Antibody Fv design against a Porphyromonas Imm10 family protein

The target was an Imm10 family immunity protein from Porphyromonas, or possibly one domain of it. Its site was a stretch of beta strands bearing aromatic and aliphatic side chains, bordered by loops and short helices with many acidic residues.

Target sequence: MKIKFTANKIAYESNVGENYNMIGFSDNGDDPNQYVIIQKAIAFDPQDIELGMDSYYFEYIDQSNSGYDICRNASANKNGILFELKENAIEGIESIEIVIENSYTIENWEEFKTIFDEIFSDI

Starting Fv: VH: EVQLVQSGAEVKKPGESLKISCKGSGYWSTVSQRGWVRQMPGKGLEWMGIILPILGIARYSPSFQGQVTISADKSISTAYLQWSSLKASDTAMYYCARTNGPKKDGVFWGQGTLVTVSS VL: DIVMTQSPDSLAVSLGERATINCKSSQSLGYLRINRNNLAWYQQKPGQPPKLLIYWVKTHLSGVPDRFSGSGSGTDFTLTISSLQAEDVAVYYCQQYYYRPTTFGQGTKVEIK

Computed backbone of the complex, before any changes:
């Protein structure tokens, strides 16, 4: 199945002091039916590596739709984002496309893209 | 160093409103997911719902949907649990926790907030 | 919601003996090709918040004694305390965090015989 939804809220943040890069997408702000959250440590420690947490964490609406390093491809432009998932990473889901219909949804494209590219730097 | 500190115990009457808090500190404190768990006197643990502060969205267990409001103030790393009208059956210990987190050290729990609702 | 059922409800074990707690989920917690199940074990002593011991079925949190071990897959999971100590007297909960909402077992009280 190919998932597609329009993001009405996009949050993105890089925080060196708290050691994270994070992006979130949702179809609305108060009671979303659809969301994606992606998190990655800026610096991994030995425990992260030992536990297989030395990549980004990806979650789509339910923890059963989550994991580390589950995308085979991730691309973003000003009209949308496409996540192509590794085979059987999430049952019944091949890809997740996020549509951006309003340019103000991402207030600072350059900051967003920098964070996005850092998160998916190893693909 | 990760800590969750909850607001103090409350004694309330049926029909009153209440908002209790859970302040996080340490790594990822501003964006970490916070869940709320109820423990009724002498009973087990019941997951109520979760807040994802980066998006400001809350998700509820079906039993608690419409019964409580979960919210967050990301700027002060604080999550909230609210009732608009308390019932005697709301008497319980309420814990906040960082559950289902993506990073090391697993789940952290607050010390609990005892809420007593009686006439 | 996924129902988590623990057995027994209570357990009395002599000091130094083995304690075994079972947890069964109403649906599989590990999916298809991934050999990782989102199943956790918590310890709760009177007047204290729950304490996470084990996650992903068998992975210890830092500082958890080696006498605690987890096993199982799919729908059937076990917490074993190989040599019960006095400080292990508590209620133990399993938790699935694979499906939302996350759910807990009803708890198993462990006591010294």
């Amino acid at each position: 199945m190919k998932i597609k939804f329009t993001a009405n809220k996009i949050a993105y943040e890089s925080n060196v002091g708290e050691n994270y890069n994070m992006i979130g997408f949702s179809d609305n702000g108060d009671d979303p039916n659809q969301y994606v959250i992606i998190q990655k440590a800026i610096a991994f420690d030995p425990q992260d590596i030992e536990l297989g947490m030395d990549s980004y964490y990806f979650e789509y609406i339910d923890q059963s739709n989550s994991g580390y390093d589950i995308c085979r491809n991730a691309s973003a432009n000003k009209n949308g984002i496409l996540f192509e998932l590794k085979e059987n990473a999430i049952e019944g889901i091949e890809s997740i496309e996020i549509v951006i219909e309003n340019s103000y949804t991402i207030e600072n494209w350059e900051e967003f893209k920098t964070i996005f590219d850092e998160i998916f730097s190893d693909i | 160093e990760v800590q969750l500190v909850q607001s103090g115990a409350e004694v309330k009457k049926p029909g009153e409103s209440l908002k209790i808090s859970c302040k996080g500190s340490g790594y990822w404190s501003t964006v970490s997911q916070r869940g709320w768990v109820r423990q009724m006197p002498g009973k087990g643990l019941e997951w109520m719902g979760i807040i994802l502060p980066i998006l400001g969205i809350a998700r509820y267990s079906p039993s608690f949907q419409g019964q409580v409001t979960i919210s967050a103030d990301k700027s002060i790393s604080t999550a909230y649990l609210q009732w608009s009208s308390l019932k005697a059956s709301d008497t319980a210990m309420y814990y906040c926790a960082r559950t289902n987190g993506p990073k090391k050290d697993g789940v952290f729990w607050g010390q609990g907030t005892l809420v007593t609702v009686s006439s | 919601d996924i129902v988590m059922t623990q057995s027994p409800d209570s357990l009395a074990v002599s000091l130094g003996e083995r304690a075994t707690i079972n947890c069964k989920s109403s649906q599989s917690l590990g999916y298809l090709r991934i050999n990782r199940n989102n199943l956790a074990w918590y310890q709760q002593k009177p007047g204290q918040p729950p304490k996470l011991l084990i996650y992903w079925v068998k992975t210890h949190l830092s500082g958890v004694p080696d006498r605690f071990s987890g096993s199982g897959s799919g729908t059937d999971f076990t917490l074993t305390i190989s040599s019960l100590q006095a400080e292990d007297v508590a209620v133990y909960y399993c938790q699935q965090y694979y499906y939302r909402p996350t759910t807990f077992g009803q708890g198993t009280k462990v006591e010294i015989k």

All structures and effects on binding described here came from prediction, and none from a laboratory test. Binder residues are labelled heavy or light and numbered sequentially along each chain; unlabelled residues belong to the target. A script made each candidate from the best design so far, the incumbent.

The first candidate was heavy W28->L + heavy I57->T. The tryptophan, in CDR-H1, had hydrogen-bonded to E18 and lain against Y20, M22, Q39, K40 and A41; the isoleucine, in CDR-H2, had touched P32 and Y35. Per the model, the pair probably lowered affinity by a large margin. The leucine kept only Y20 and a backbone hydrogen bond to E18, while the threonine met G29 and P32 but left Y35. Losing the indole's broad footprint was a plausible cause, although neither change was tested alone.

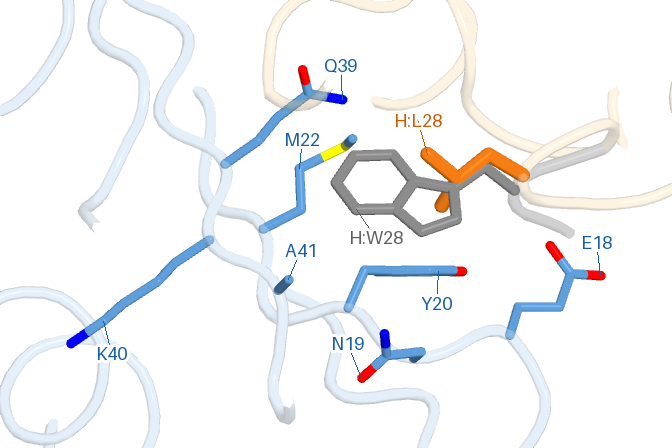
Heavy W28->L near E18, Y20, M22, Q39, K40 and A41, with the old side chain in gray, the new one in orange and target residues in blue. Throughout, dashed lines are the polar contacts of just the one model drawn; the text goes by what most predictions agree on, which may be fewer bonds.

Heavy K104->F replaced a CDR-H3 lysine that formed a salt bridge with D45. The variant's predicted binding was on par with the incumbent's, and it was not kept. The phenylalanine found no lasting contact, which suggested that the bridge had been worth little, as is common for charge pairs exposed to water.

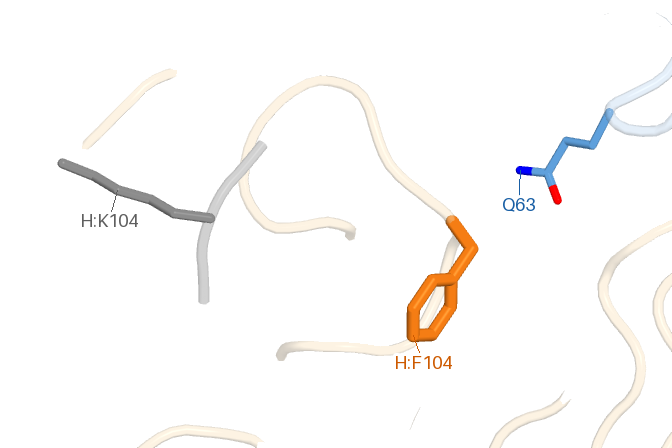
Heavy K104->F near Q63, with the old binder laid onto the new pose.

Heavy V31->M + heavy K104->W altered the same lysine along with a CDR-H1 valine resting on Y20 and M22. Together they were predicted to preserve affinity, leaving the incumbent in place. The methionine touched the same two residues as the valine, and the tryptophan engaged nothing consistently. The added bulk apparently found no useful new surface.

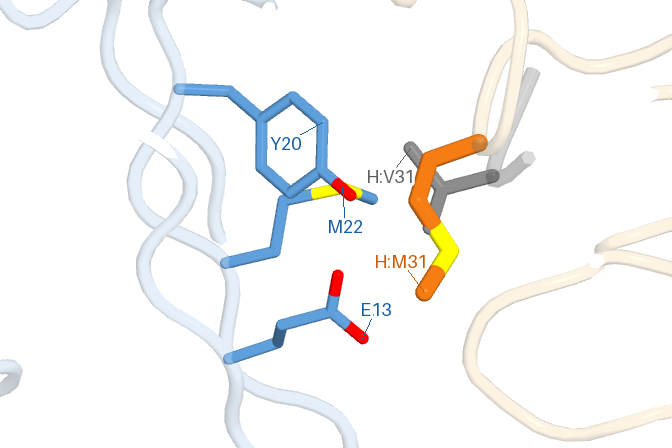
Heavy V31->M beside E13, Y20 and M22.

Heavy I57->W enlarged the CDR-H2 residue lying against P32 and Y35. With it swapped in, the Fv ended up a weaker binder in the model. The tryptophan retained both neighbours and added D30, so lost contacts did not explain the result. A large ring may have fitted awkwardly beside this acidic loop.

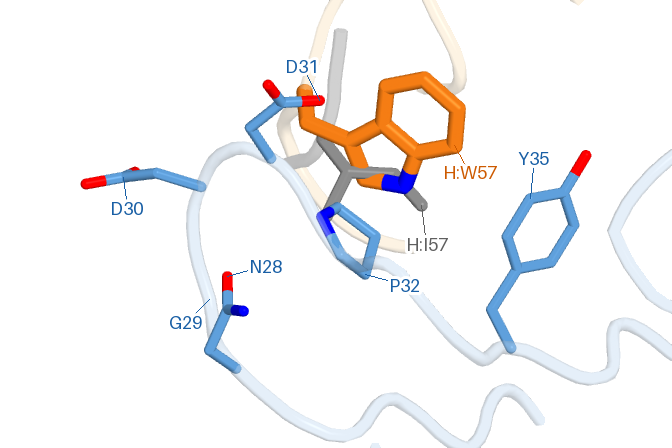
Heavy I57->W beside the N28 to P32 loop and Y35.

Light Y31->L removed a CDR-L1 tyrosine that leaned on E91 and hydrogen-bonded to it. Given this change, the model expected essentially unaltered binding, and the incumbent stood. The leucine only grazed A89, while heavy D105 gained a hydrogen bond to Q63. The E91 contact seemed dispensable, or else easily offset.

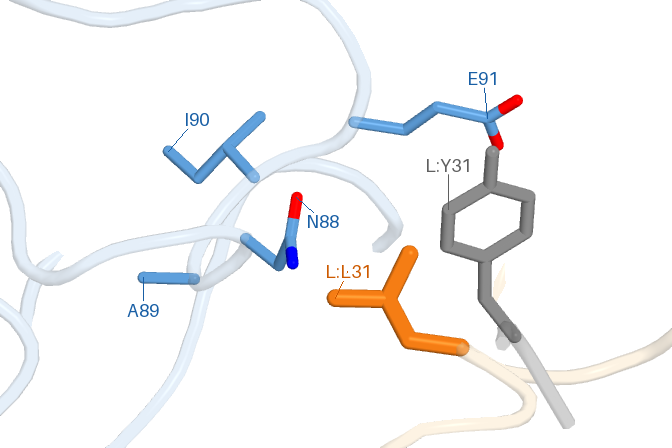
Light Y31->L near N88, A89, I90 and E91.

Light Y98->W changed a CDR-L3 residue that sat against S64 and shared a backbone-to-backbone hydrogen bond with it. This variant was computed to bind about as tightly as the incumbent and was not adopted. The tryptophan kept both interactions, as might be expected where the bond runs through the main chain and either ring can cover a serine.

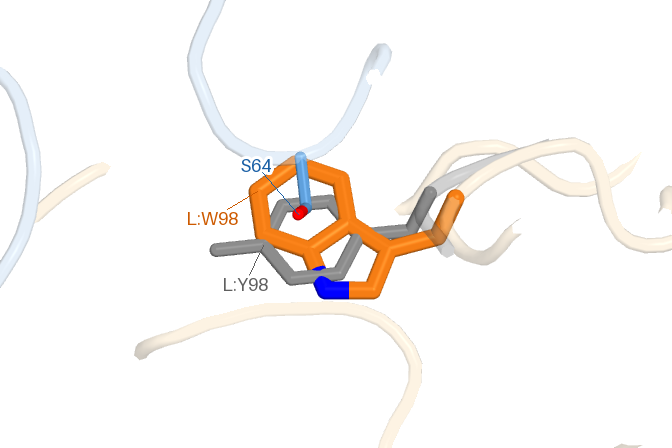
Light Y98->W beside S64.

Heavy L55->D + heavy G56->A changed adjacent CDR-H2 residues. The leucine had nestled among G24, F25, S26 and I37, with a backbone hydrogen bond to K9; the glycine had just brushed K9 and G29. According to the model, the pair probably cut affinity sharply. No reliable pose emerged, so new contacts could not be read. Burying a carboxylate on a largely nonpolar patch would be costly, and replacing glycine could have strained the turn, but the two effects were not separated.

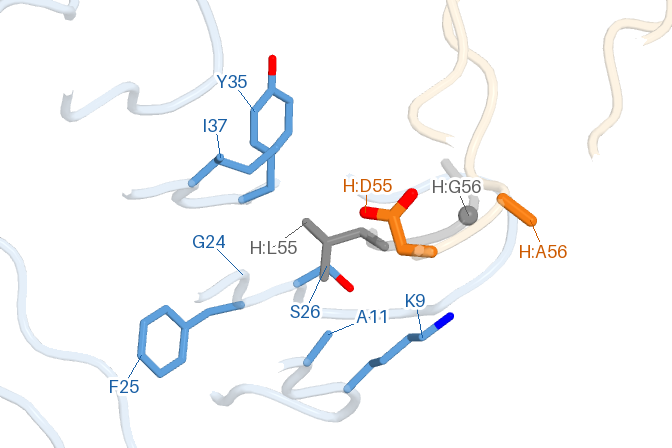
Heavy L55->D + heavy G56->A, laid onto the earlier design's pose, near K9, G24, F25, S26 and I37.

Light Y99->S shrank a CDR-L3 residue that rested on S64. The variant performed better than the incumbent in prediction and replaced it. The serine made only faint contact with D62 and S64, but heavy I54 now reached I37, heavy R59 bonded to the P32 backbone, and heavy W28 rearranged its hydrogen bonding with E18. Removing a bulky ring beside this polar loop may have let the whole Fv settle more comfortably.

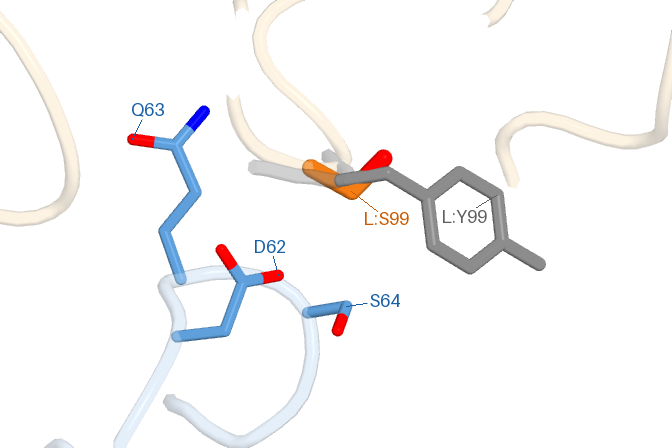
Light Y99->S beside D62, Q63 and S64.

Heavy N100->R lengthened a CDR-H3 residue that by then only skimmed Y57 and Q63. The change was predicted to leave affinity about where it was and was dropped. The arginine found no stable partner, suggesting that positive charge was not useful merely because the target was acidic.

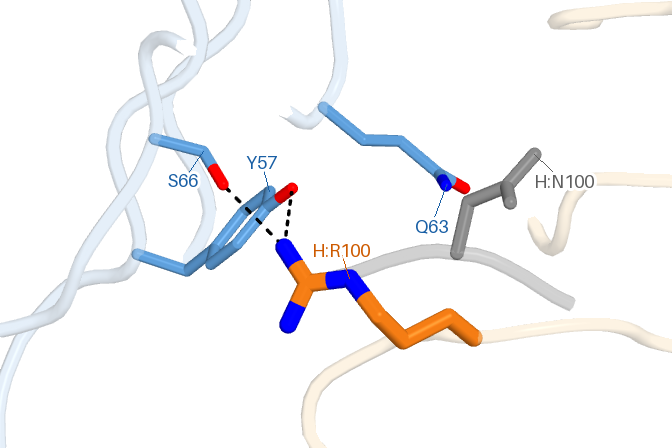
Heavy N100->R near Y57, Q63 and S66.

Heavy S32->L altered a CDR-H1 serine with no persistent target contact. The substitution left the Fv a weaker predicted binder. The leucine did not engage the target either, yet heavy Y27 lost N19 and heavy W28 lost its backbone-to-backbone bond with E18. The larger side chain probably disturbed the shape of its own loop.

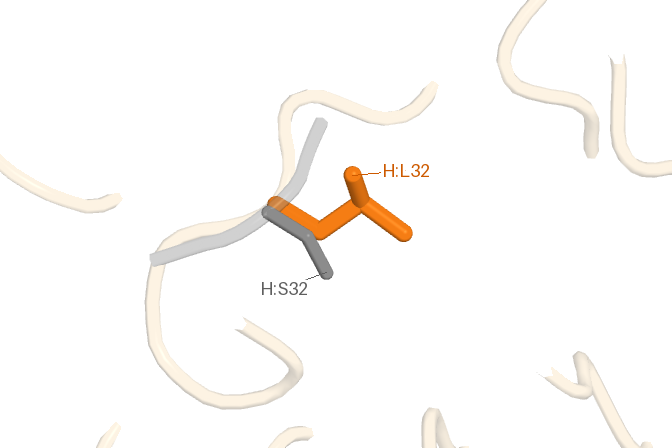
Heavy S32->L, with no target residue close enough to be drawn.

Light I34->F changed a CDR-L1 residue that likewise had no regular partner on the target. For this candidate the model expected diminished binding. The ring scarcely reached N88, while backbone hydrogen bonds from heavy W28 to E18 and from light Y97 to Q63 disappeared. A small shift in docking was possible, but the local contacts gave no clear explanation.

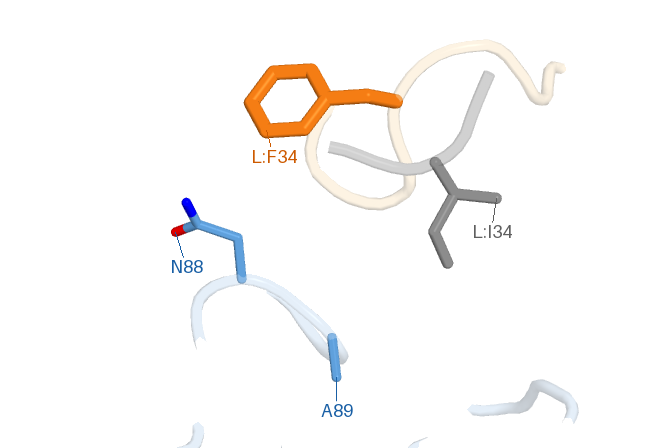
Light I34->F near N88 and A89.

Heavy L52->I exchanged a CDR-H2 leucine lying on Y35 and I37 for its isomer. The variant was modelled as binding more tightly and became the incumbent. The isoleucine touched the same two residues. Around it, heavy R59 came against Y35, and heavy W28 gained N19 and regained a bond to the E18 backbone, though a few other contacts lapsed. Branching nearer the main chain may have suited the strand surface or steadied the loop.

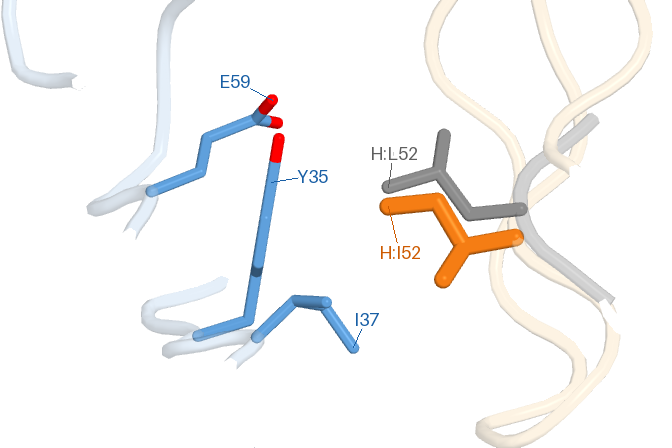
Heavy L52->I beside Y35, I37 and E59.

Heavy I52->H put an imidazole at that same position against Y35 and I37. Per the model, this probably lowered affinity greatly. The histidine held only I37, heavy L55 lost S26, and heavy R59 came away from Y35. A flat, polar ring seemed a poor substitute for either aliphatic side chain on this hydrophobic spot.

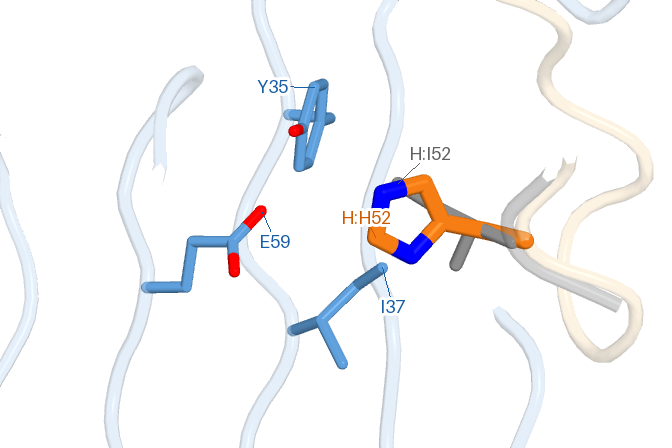
Heavy I52->H beside Y35, I37 and E59.

Heavy S32->L was then applied to the updated incumbent, where the serine still had no steady target contact. The variant's predicted binding was far worse than the incumbent's. Again the leucine gained no partner, and again heavy W28 suffered, losing N19 and its bond to the E18 backbone; light Y98 also lost its bond to S64. The repetition supported an indirect effect through CDR-H1.

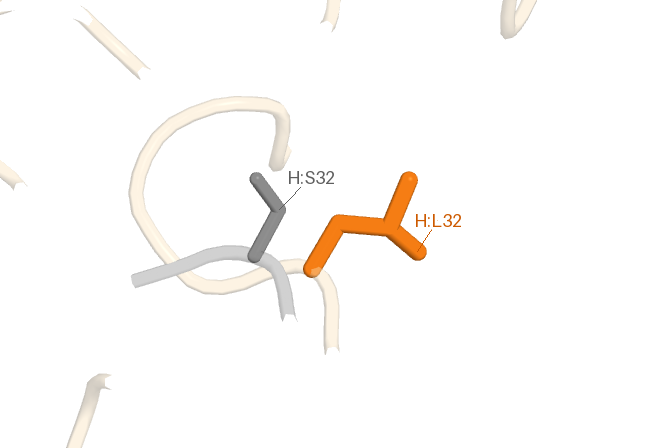
Heavy S32->L in the updated incumbent, with no target residue near enough to be drawn.

Heavy S32->L + heavy L55->F combined that change with an aromatic replacement for the leucine touching K9, G24, F25, S26 and I37. The pair was predicted to reduce affinity steeply. The pose shifted: the phenylalanine traded K9 for Y35, heavy L32 grazed Q39, and heavy W28 lost N19, M22 and its bond to the E18 backbone. Heavy S32->L had been very costly alone, so the phenylalanine's share was unclear.

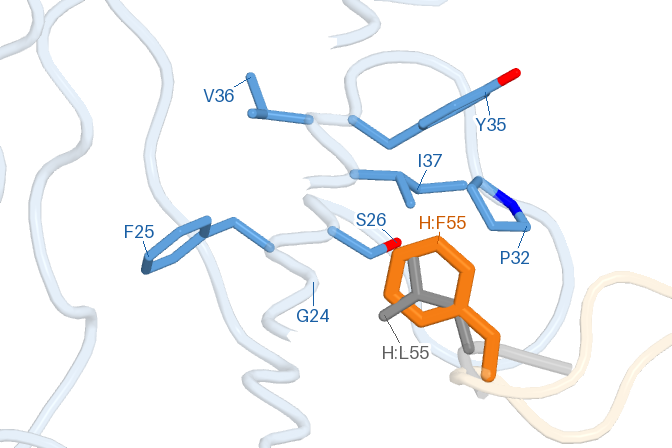
Heavy L55->F in the double variant, near G24, F25, S26, Y35 and I37.

Heavy L55->F was next tried by itself, replacing the leucine that covered G24 to S26 and I37 and bonded to K9. The Fv ended up a weaker binder in the prediction. The ring kept those neighbours and added A11, but the hydrogen bond to K9 went, and heavy W28 and heavy V31 both lost M22. Phenylalanine was probably too large for this shallow seat and nudged CDR-H1 out of place.

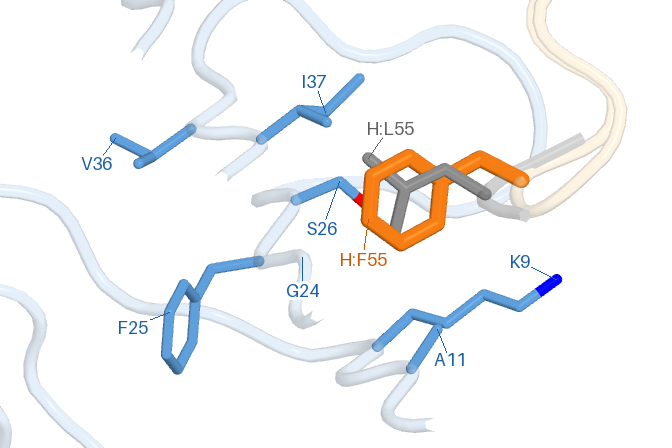
Heavy L55->F near K9, A11, G24, F25, S26 and I37.

Heavy K104->L + light R100->Y removed a positive charge from each CDR3. The lysine no longer had a steady partner, whereas the arginine formed a salt bridge with E59, hydrogen-bonded to Y35, touched Q63 and made a backbone bond to D62. Given both changes, the model expected improved binding, and the candidate became the incumbent. The leucine stayed off the target, while the tyrosine kept the backbone bond and lay against D62. Heavy R59 gained a salt bridge with D31, heavy I57 reached N33, and light L32 met N88. These gains may have outweighed the lost E59 bridge, but neither change could be credited alone.

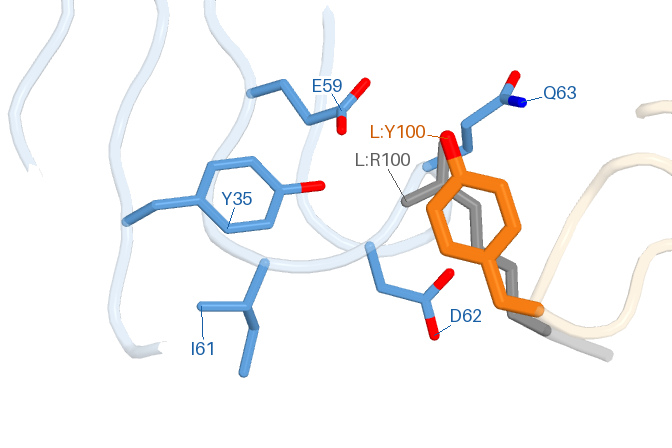
Light R100->Y near Y35, E59, I61, D62 and Q63.

That candidate was the best overall, carrying heavy L52->I + heavy K104->L + light Y99->S + light R100->Y. Its predicted binding was far better than that of the starting Fv, and its interface was modelled with confidence.

Final Fv: VH: EVQLVQSGAEVKKPGESLKISCKGSGYWSTVSQRGWVRQMPGKGLEWMGIIIPILGIARYSPSFQGQVTISADKSISTAYLQWSSLKASDTAMYYCARTNGPKLDGVFWGQGTLVTVSS VL: DIVMTQSPDSLAVSLGERATINCKSSQSLGYLRINRNNLAWYQQKPGQPPKLLIYWVKTHLSGVPDRFSGSGSGTDFTLTISSLQAEDVAVYYCQQYYSYPTTFGQGTKVEIK

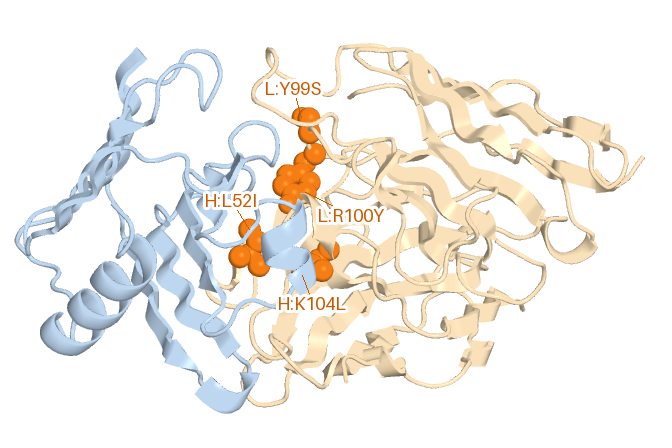
The final complex, with the target in pale blue, the binder in pale orange and the side chains that differ from the start as orange spheres.

The predictions favored a close-fitting hydrophobic core on the target's strands. In CDR-H2 that meant isoleucine at heavy 52 against Y35, leucine at heavy 55 over G24 to S26 and I37, and isoleucine rather than tryptophan at heavy 57. In CDR-H1, the best design kept tryptophan at heavy 28 across Y20 and Q39 to A41, hydrogen bonds from the loop to E18, and a small serine at heavy 32. Along the D62 to S64 loop, the model preferred serine to tyrosine at light 99 and accepted tyrosine at light 100, with backbone bonds from light 98 and light 100 holding that edge.

Salt bridges from heavy R59, heavy K74 and heavy K103 to D31, E13 and D48 ringed the final site, though these residues were never varied. Heavy 100, heavy 104, light 31 and light 98 tolerated the substitutions tried. The predictions argued against histidine at heavy 52, against added bulk at heavy 32, heavy 55, heavy 57 or light 34, and, less cleanly because they came in pairs, against shrinking heavy 28 or placing a charge at heavy 55.